Mutating a nanobody against a bacterial flavin reductase-like protein

The target is a bacterial flavin reductase-like domain-containing protein: MVKNIDELNVNVFELFNKDWALLAAGSIGDYNAMTIGWGQLGTLWNKNVVTVFVKPVRCTHGFMDANEYFTVGFYPQEYRRDLTILGSKSGRDGDKIALTRLTPRAVVHGVTFAQAELTLICKKIYRHDMELANIPADAAKAYYAEEAPHTIYIGEVVGFVES

The starting nanobody, numbered sequentially rather than by an antibody scheme: QVQLVESGGGLVQAGGSLRLSCAASGFTFDRYAIGWYRQAPGKEREFVAAIVLITGITYYADSVKGRFTISRDNAKNTVYLQMNSLKPEDTAVYYCAVKGPLEIVDSLNAEYWGQGTQVTVSS

Predicted structure:
């Protein structure tokens, strides 16, 4: 059991890229979630933070902009296929959740899923739209030739829930 | 470096079948998906089918559901597109592409593209 987020012991280079996470914003009656494979954990302005990236074309982007808080949830490997569904299929995310074994659950300031091992509750403290001029040419060609660049969201970890 | 080589295209009569192959190298399969896309003359490139390599979950465009099947052979680092009940409107250059496993449907962005293989379906 993690008693303090400073005691978290993870390989950050696997946490998002291999294990993925669910990003959620909103409330139990009106939320959106998507699987993310990019993220950062660290320190900014002497706070423990999570950085996440969402393209403007994703439905979750509007929920991230509209809400002061977001959650980042991590799941046992048995839910990898459920996370694939939530990350790979376009369209409205609500219908996608019904295709999974994931059960929404209210937490302080937001929503997670009952199957999460750990959910970070994050207060947004910064957002910035990536600018193409600052993106290396190979990344711009690979990820942004036809879609606007990701918005960067940084949230202070203000709580967490373990299952 | 990532390399993608498509093969299996050709001329076939309507109602026939073809199997396309995408031989892939230079990346770790557990971080990627492979998709098939096609472009007919004068049209935009469009999504056909994709498979997430680590989970095996597949996706299909509505226009090909029930007729096309995507599969993988991880031992050979190869992805296949079995195309049955072909129609003249399936005529296109077919490309395979490597994408992150979470950005595959409806996105035309890809980290790497193959050179394409022509499929022509005569009536």
């Amino acid at each position: 059991m993690v008693k303090n987020i400073d005691e978290l012991n993870v390989n950050v280079f696997e946490l998002f890229n291999k294990d993925w996470a669910l990003l959620a914003a909103g409330s139990i009656g009106d939320y959106n979630a998507m699987t993310i494979g990019w993220g950062q954990l660290g320190t900014l302005w002497n706070k423990n933070v999570v950085t996440v990236f969402v393209k403007p074309v994703r439905c979750t982007h509007g929920f991230m902009d509209a809400n002061e808080y977001f959650t980042v949830g991590f799941y046992p490997q048995e839910y990898r296929r459920d996370l694939t569904i939530l990350g790979s299929k376009s369209g409205r995310d609500g219908d996608k959740i019904a295709l999974t074994r994931l059960t929404p659950r209210a937490v302080v300031h937001g929503v997670t899923f009952a199957q999460a091992e750990l959910t970070l509750i994050c207060k947004k403290i910064y957002r910035h739209d990536m600018e193409l001029a600052n993106i290396p040419a190979d990344a711009a060609k690979a990820y942004y030739a036809e879609e606007a660049p990701h918005t960067i969201y940084i949230g202070e970890v203000v709580g967490f829930v373990e299952s | 470096q990532v390399q993608l080589v498509e093969s299996g295209g050709g001329l076939v009569q309507a109602g026939g079948s073809l199997r396309l192959s995408c031989a892939a190298s230079g990346f770790t399969f557990d971080r990627y998906a492979i998709g098939w896309y096609r472009q007919a003359p004068g049209k935009e490139r469009e999504f056909v089918a994709a498979i997430v390599l680590i989970t095996g979950i597949t996706y299909y465009a509505d226009s090909v559901k029930g007729r096309f099947t995507i599969s993988r052979d991880n031992a050979k680092n190869t992805v296949y597109l079995q195309m049955n009940s072909l129609k003249p409107e399936d005529t296109a250059v077919y490309y395979c592409a490597v994408k992150g496993p979470l950005e595959i449907v409806d996105s035309l962005n890809a980290e790497y593209w193959g050179q394409g293989t022509q499929v022509t379906v005569s009536s």

Every structure and binding verdict here is a computed prediction, not a measurement.

1. How does I57->T change binding relative to the template, our best design so far? Prediction: It erodes binding severely. In CDR2, I57 rests against the target's helical residues R81 and T84, and with threonine the complex has no reliable pose. Threonine is also branched but smaller and polar, which suggests this spot needs a greasy surface.

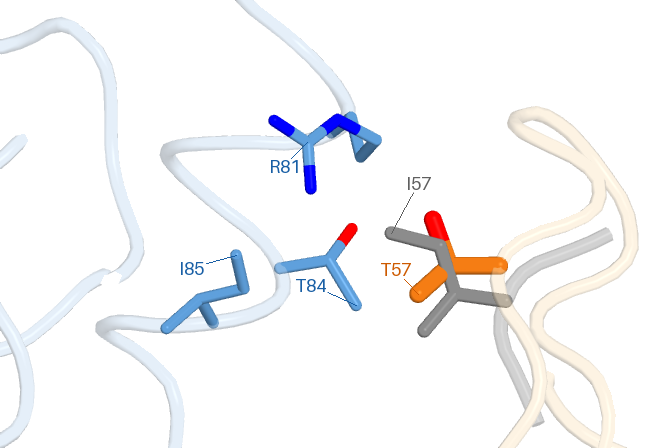
I57->T beside target R81, T84 and I85, with the old side chain gray, the new one orange and target residues blue. These views use one predicted model apiece and draw its polar contacts as dashes; the discussion ignores those that don't recur across predictions.

2. How does V52->A/E103->P/S107->N stack up against the template? Prediction: Far behind it, with no convincing docking. V52 in CDR2 had touched target T84, while in CDR3, E103 formed a salt bridge with target K55 and S107 grazed target E147. Proline removes that charge and constrains the loop, a plausible cause, though the three mutations cannot be separated.

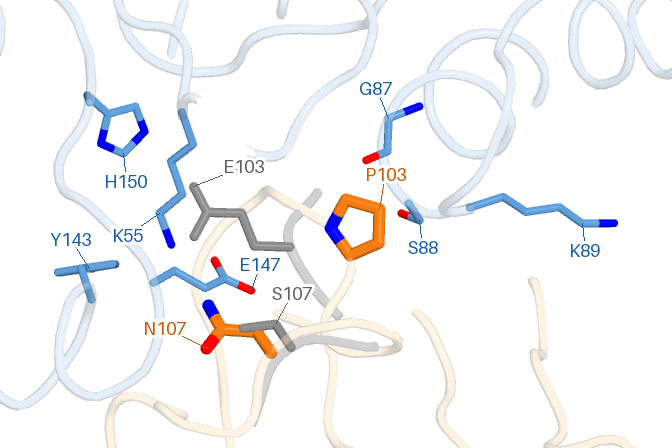
E103->P/S107->N overlaid on the template's pose, near target K55, S88 and E147.

3. True or false: R31->A/I57->A/L102->W binds about as well as the template. Prediction: False; it binds much worse and finds no dependable pose. R31 in CDR1 only brushed target N17, but CDR3's L102 nestled among target W20, T35, I36 and G87. Tryptophan may overfill that space, and alanine gives up most of I57's packing surface.

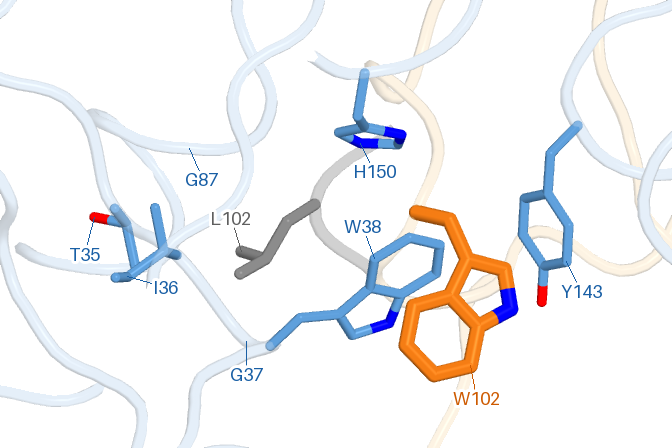
L102->W overlaid on the template's pose, among target T35, I36, W38 and G87.

4. What does P101->G/N109->K do to binding? Prediction: It weakens binding sharply, leaving the pose uncertain. Both lie in CDR3, where P101 leaned on target W20 and N109 hydrogen-bonded to the target backbone at Y143, A145 and E146. Glycine probably loosens the loop, and lysine is a poor substitute for a short amide.

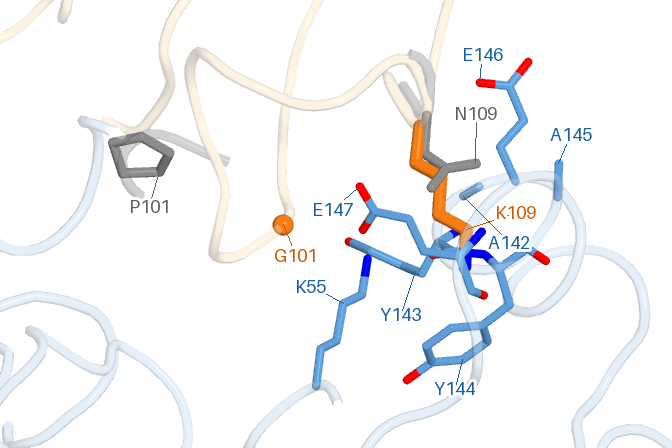
N109->K/P101->G overlaid on the template's pose, with target K55 and A142 through E147.

5. Where does I57->L/N109->D/A110->S stand against the template? Prediction: Behind it. L57 still meets target R81 and T84. D109 gains a salt bridge to target K55, but the binder's E103 loses its own, and the new charge sits near target E147. S110 lacks A110's backbone hydrogen bond to target A142. The costs apparently outweigh the gains.

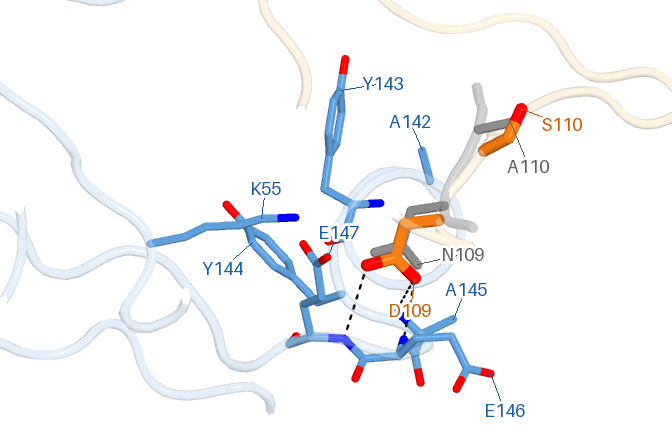
N109->D/A110->S beside target K55, A142 and E147.

6. True or false: G100->H and the template bind about equally. Prediction: False; the variant binds better. Glycine at this CDR3 position made no lasting contact, whereas histidine packs against target W38. Placing a flat ring against an unused tryptophan likely explains the gain. This design becomes the template.

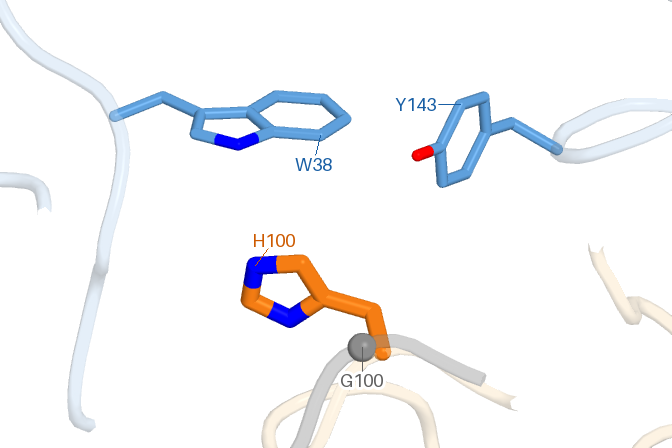
G100->H with target W38 and Y143.

7. How does T55->D affect binding? Prediction: It erodes binding. In CDR2, T55 lay against target R80 and R81, with a backbone hydrogen bond to R81. Aspartate forms a salt bridge with R80 but lets go of R81, and CDR3 loses backbone hydrogen bonds to target R58, S88 and A142. The ion pair seems to come at the expense of overall fit.

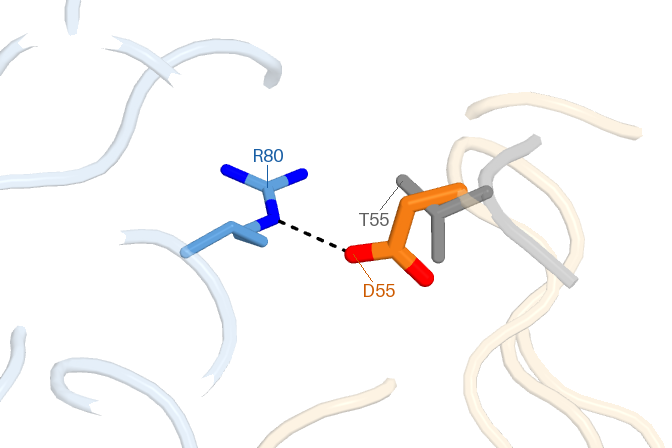
T55->D beside target R80, with the template overlaid on the new pose.

8. How does P101->V/I104->Y/A110->F compare with the template? Prediction: Far behind it. V101 keeps contact with target W20. In CDR3, Y104 extends I104's contact with target R58 to K89 and S90 and adds hydrogen bonds. However, F110 loses the backbone bond to target A142, and the binder's E111 loses its bond to target Y143. Those losses, or the missing proline's rigidity, may mask any benefit from tyrosine.

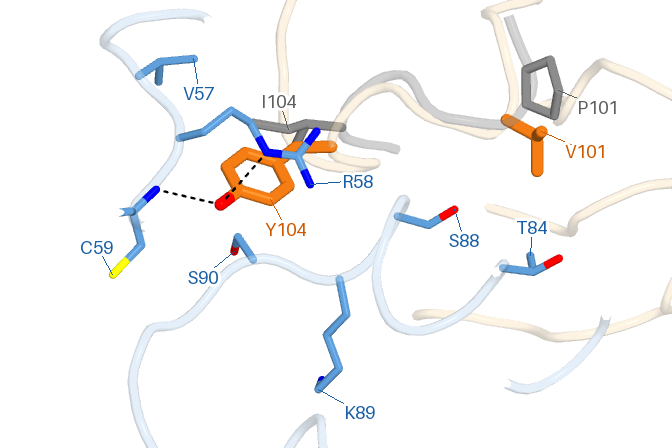
I104->Y/P101->V with target R58, C59, K89 and S90.

9. True or false: T55->Q/H100->M binds about as well as the template. Prediction: False; it binds far worse, without a trustworthy pose. Long, flexible side chains replace the compact threonine at target R80 and R81 and the ring at target W38. Either swap could spoil the fit.

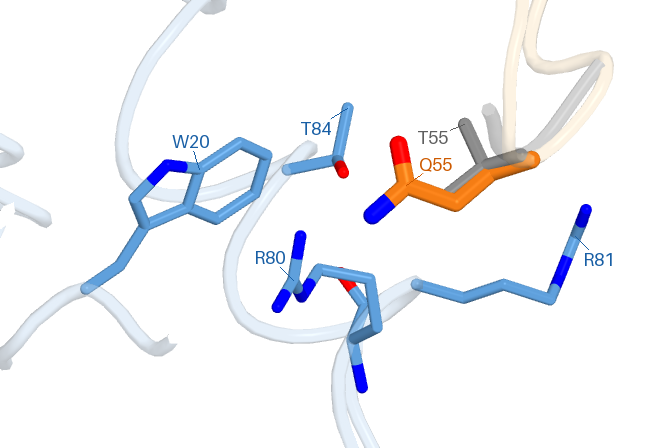
T55->Q overlaid on the template's pose, near target W20, R80, R81 and T84.

10. What happens to binding with R31->Y/L108->D/A110->E? Prediction: It drops steeply. The nanobody docks differently, with Y31 against target R80. D108 loses leucine's packing on target E146, and E110 loses alanine's backbone bond to target A142. Two new acids near the target's E146 and E147 may repel that loop.

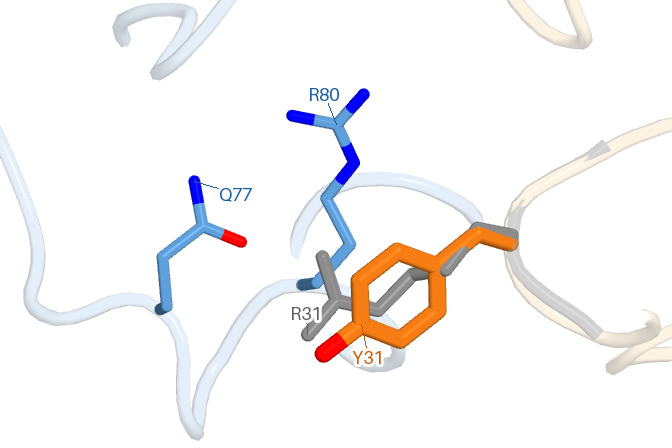
R31->Y near target Q77 and R80, with the template overlaid on the new pose.

11. How does P101->E/L102->M fare against the template? Prediction: Far behind it, with no settled pose. Both original residues pressed on target W20, and L102's backbone also bonded to target R58. A charge probably suits this nonpolar patch poorly, and methionine lacks leucine's branched shape.

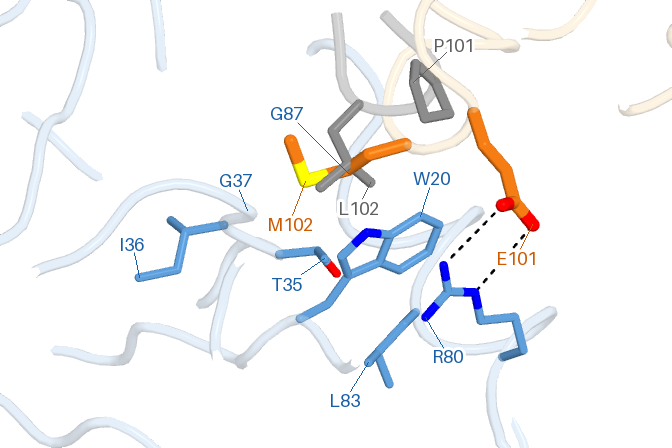
L102->M/P101->E near target W20, T35, I36 and G87.

12. True or false: T58->I/I104->Y and the template bind about equally. Prediction: False; the variant binds better. Binder position 58, in CDR2, has no stable contact before or after. Y104 spreads across target R58, K89 and S90, where isoleucine reached only R58, although the binder's L102 slips off target G87. The broad ring is the likelier contributor, but it is not tested alone. Both mutations enter the template.

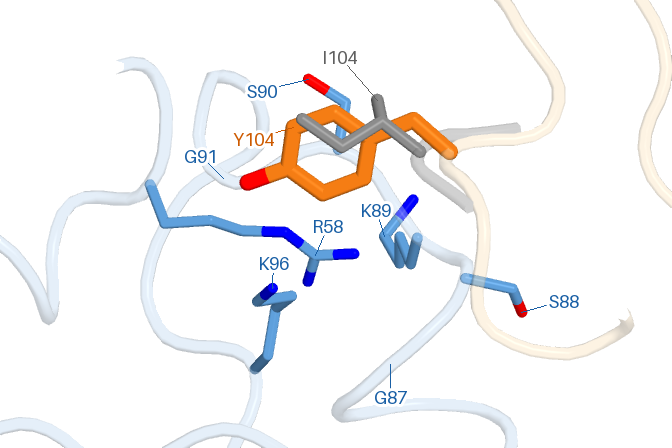
I104->Y against target R58, K89 and S90.

13. How does G56->D/E111->Q change binding? Prediction: It leaves binding about as is, so the template stays. D56 in CDR2 merely skims target R81. Q111 in CDR3 preserves glutamate's packing and hydrogen bond with target Y143 and adds contact with A142, suggesting that this bond needs no charge.

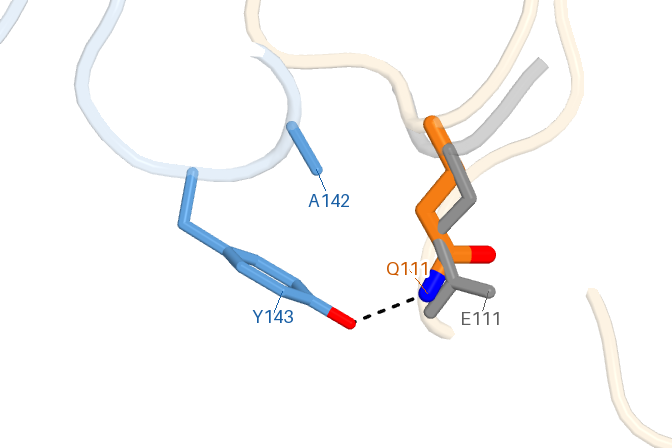
E111->Q with target A142 and Y143.

14. How does D106->N/E111->Q stack up against the template? Prediction: Behind it. In CDR3, N106 hydrogen-bonds to target S90, which aspartate only grazed, but the binder's L108 loses a backbone bond to target E146. Q111 behaves as in design 13, so suspicion falls on D106->N, though the contacts offer no clear reason.

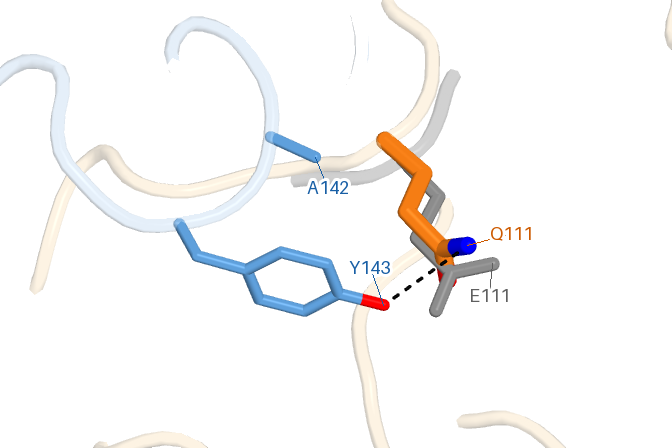
E111->Q next to target A142 and Y143.

15. True or false: D106->Y binds about as well as the template. Prediction: False; it binds much worse. Tyrosine gives up the light touch on target S90 and finds no steady partner. The binder's L102 and Y104 both lose contacts with target R58, and its Y59 leaves target K89. Aspartate may therefore help shape CDR3 despite touching little itself.

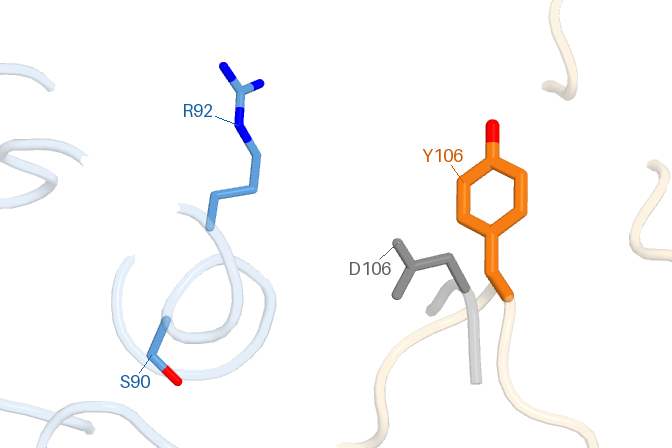
D106->Y near target S90 and R92.

16. What does I57->L/Y104->V do to binding? Prediction: It erodes binding badly. L57 keeps target R81 and T84 but misses I85. Valine loses all of tyrosine's packing on target R58, K89 and S90, and the binder's L102 and V105 lose their backbone bonds to target R58 and S88. Valine looks too short here, though leucine may share the blame.

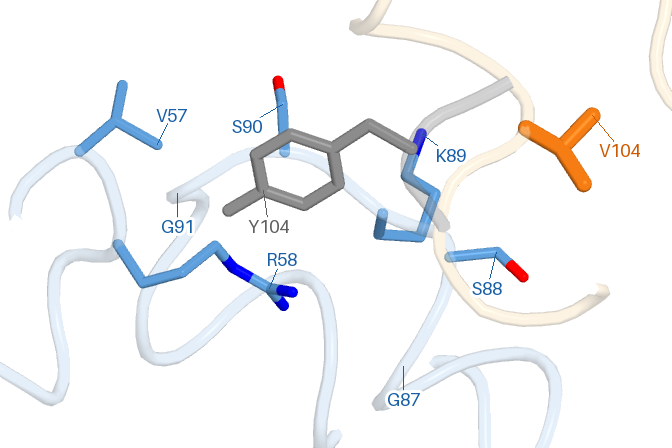
Y104->V facing target R58, K89 and S90.

17. Where does A33->S/I57->V/E111->Q stand against the template? Prediction: Ahead of it. Position 33 in CDR1 remains without steady contact. V57 holds target R81 and T84 while releasing I85, and Q111 again engages target A142 and Y143. The binder's T55 and S107 gain hydrogen bonds to target T84 and E147, while its L108 and A110 lose backbone bonds. Smaller, still nonpolar valine may let CDR2 settle closer, but no mutation earns sole credit. All three are kept.

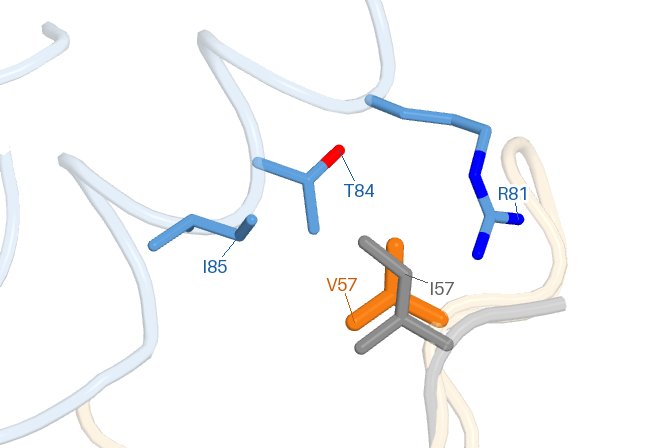
I57->V beside target R81, T84 and I85.

The best design overall is design 17, which carries A33->S/I57->V/T58->I/G100->H/I104->Y/E111->Q and is predicted to bind far better than the starting nanobody: QVQLVESGGGLVQAGGSLRLSCAASGFTFDRYSIGWYRQAPGKEREFVAAIVLITGVIYYADSVKGRFTISRDNAKNTVYLQMNSLKPEDTAVYYCAVKHPLEYVDSLNAQYWGQGTQVTVSS

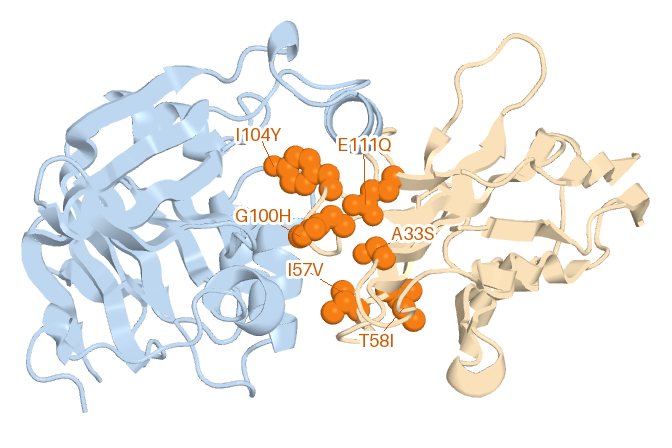
The final complex, with the target pale blue, the binder pale orange and side chains that differ from the start as orange spheres.

So what does this target want? Along its R80 to T84 helix, the predictions favor compact CDR2 residues: V52, T55 and a nonpolar, beta-branched valine or isoleucine at 57. The binder's Y59 covers target S88 and K89 nearby.

In CDR3, they favor a histidine ring at 100 against target W38, the nonpolar pair P101 and L102 against target W20, and a broad tyrosine at 104 across target R58, K89 and S90. Polar residues complete the modelled interface: E103 pairs with target K55, D106 and S107 bond to target S90 and E147, N109 grips the target backbone at A145 and E146, and Q111 bonds to target Y143.

The predictions argue against threonine at binder position 57, aspartate at 55 and tyrosine at 106, each tested alone. Less certainly, since these mutations came in groups, they discourage replacing P101, L102 or A110, shrinking Y104, and adding charges at 108 to 110. Designs that gain a salt bridge while disturbing existing contacts are predicted to bind worse.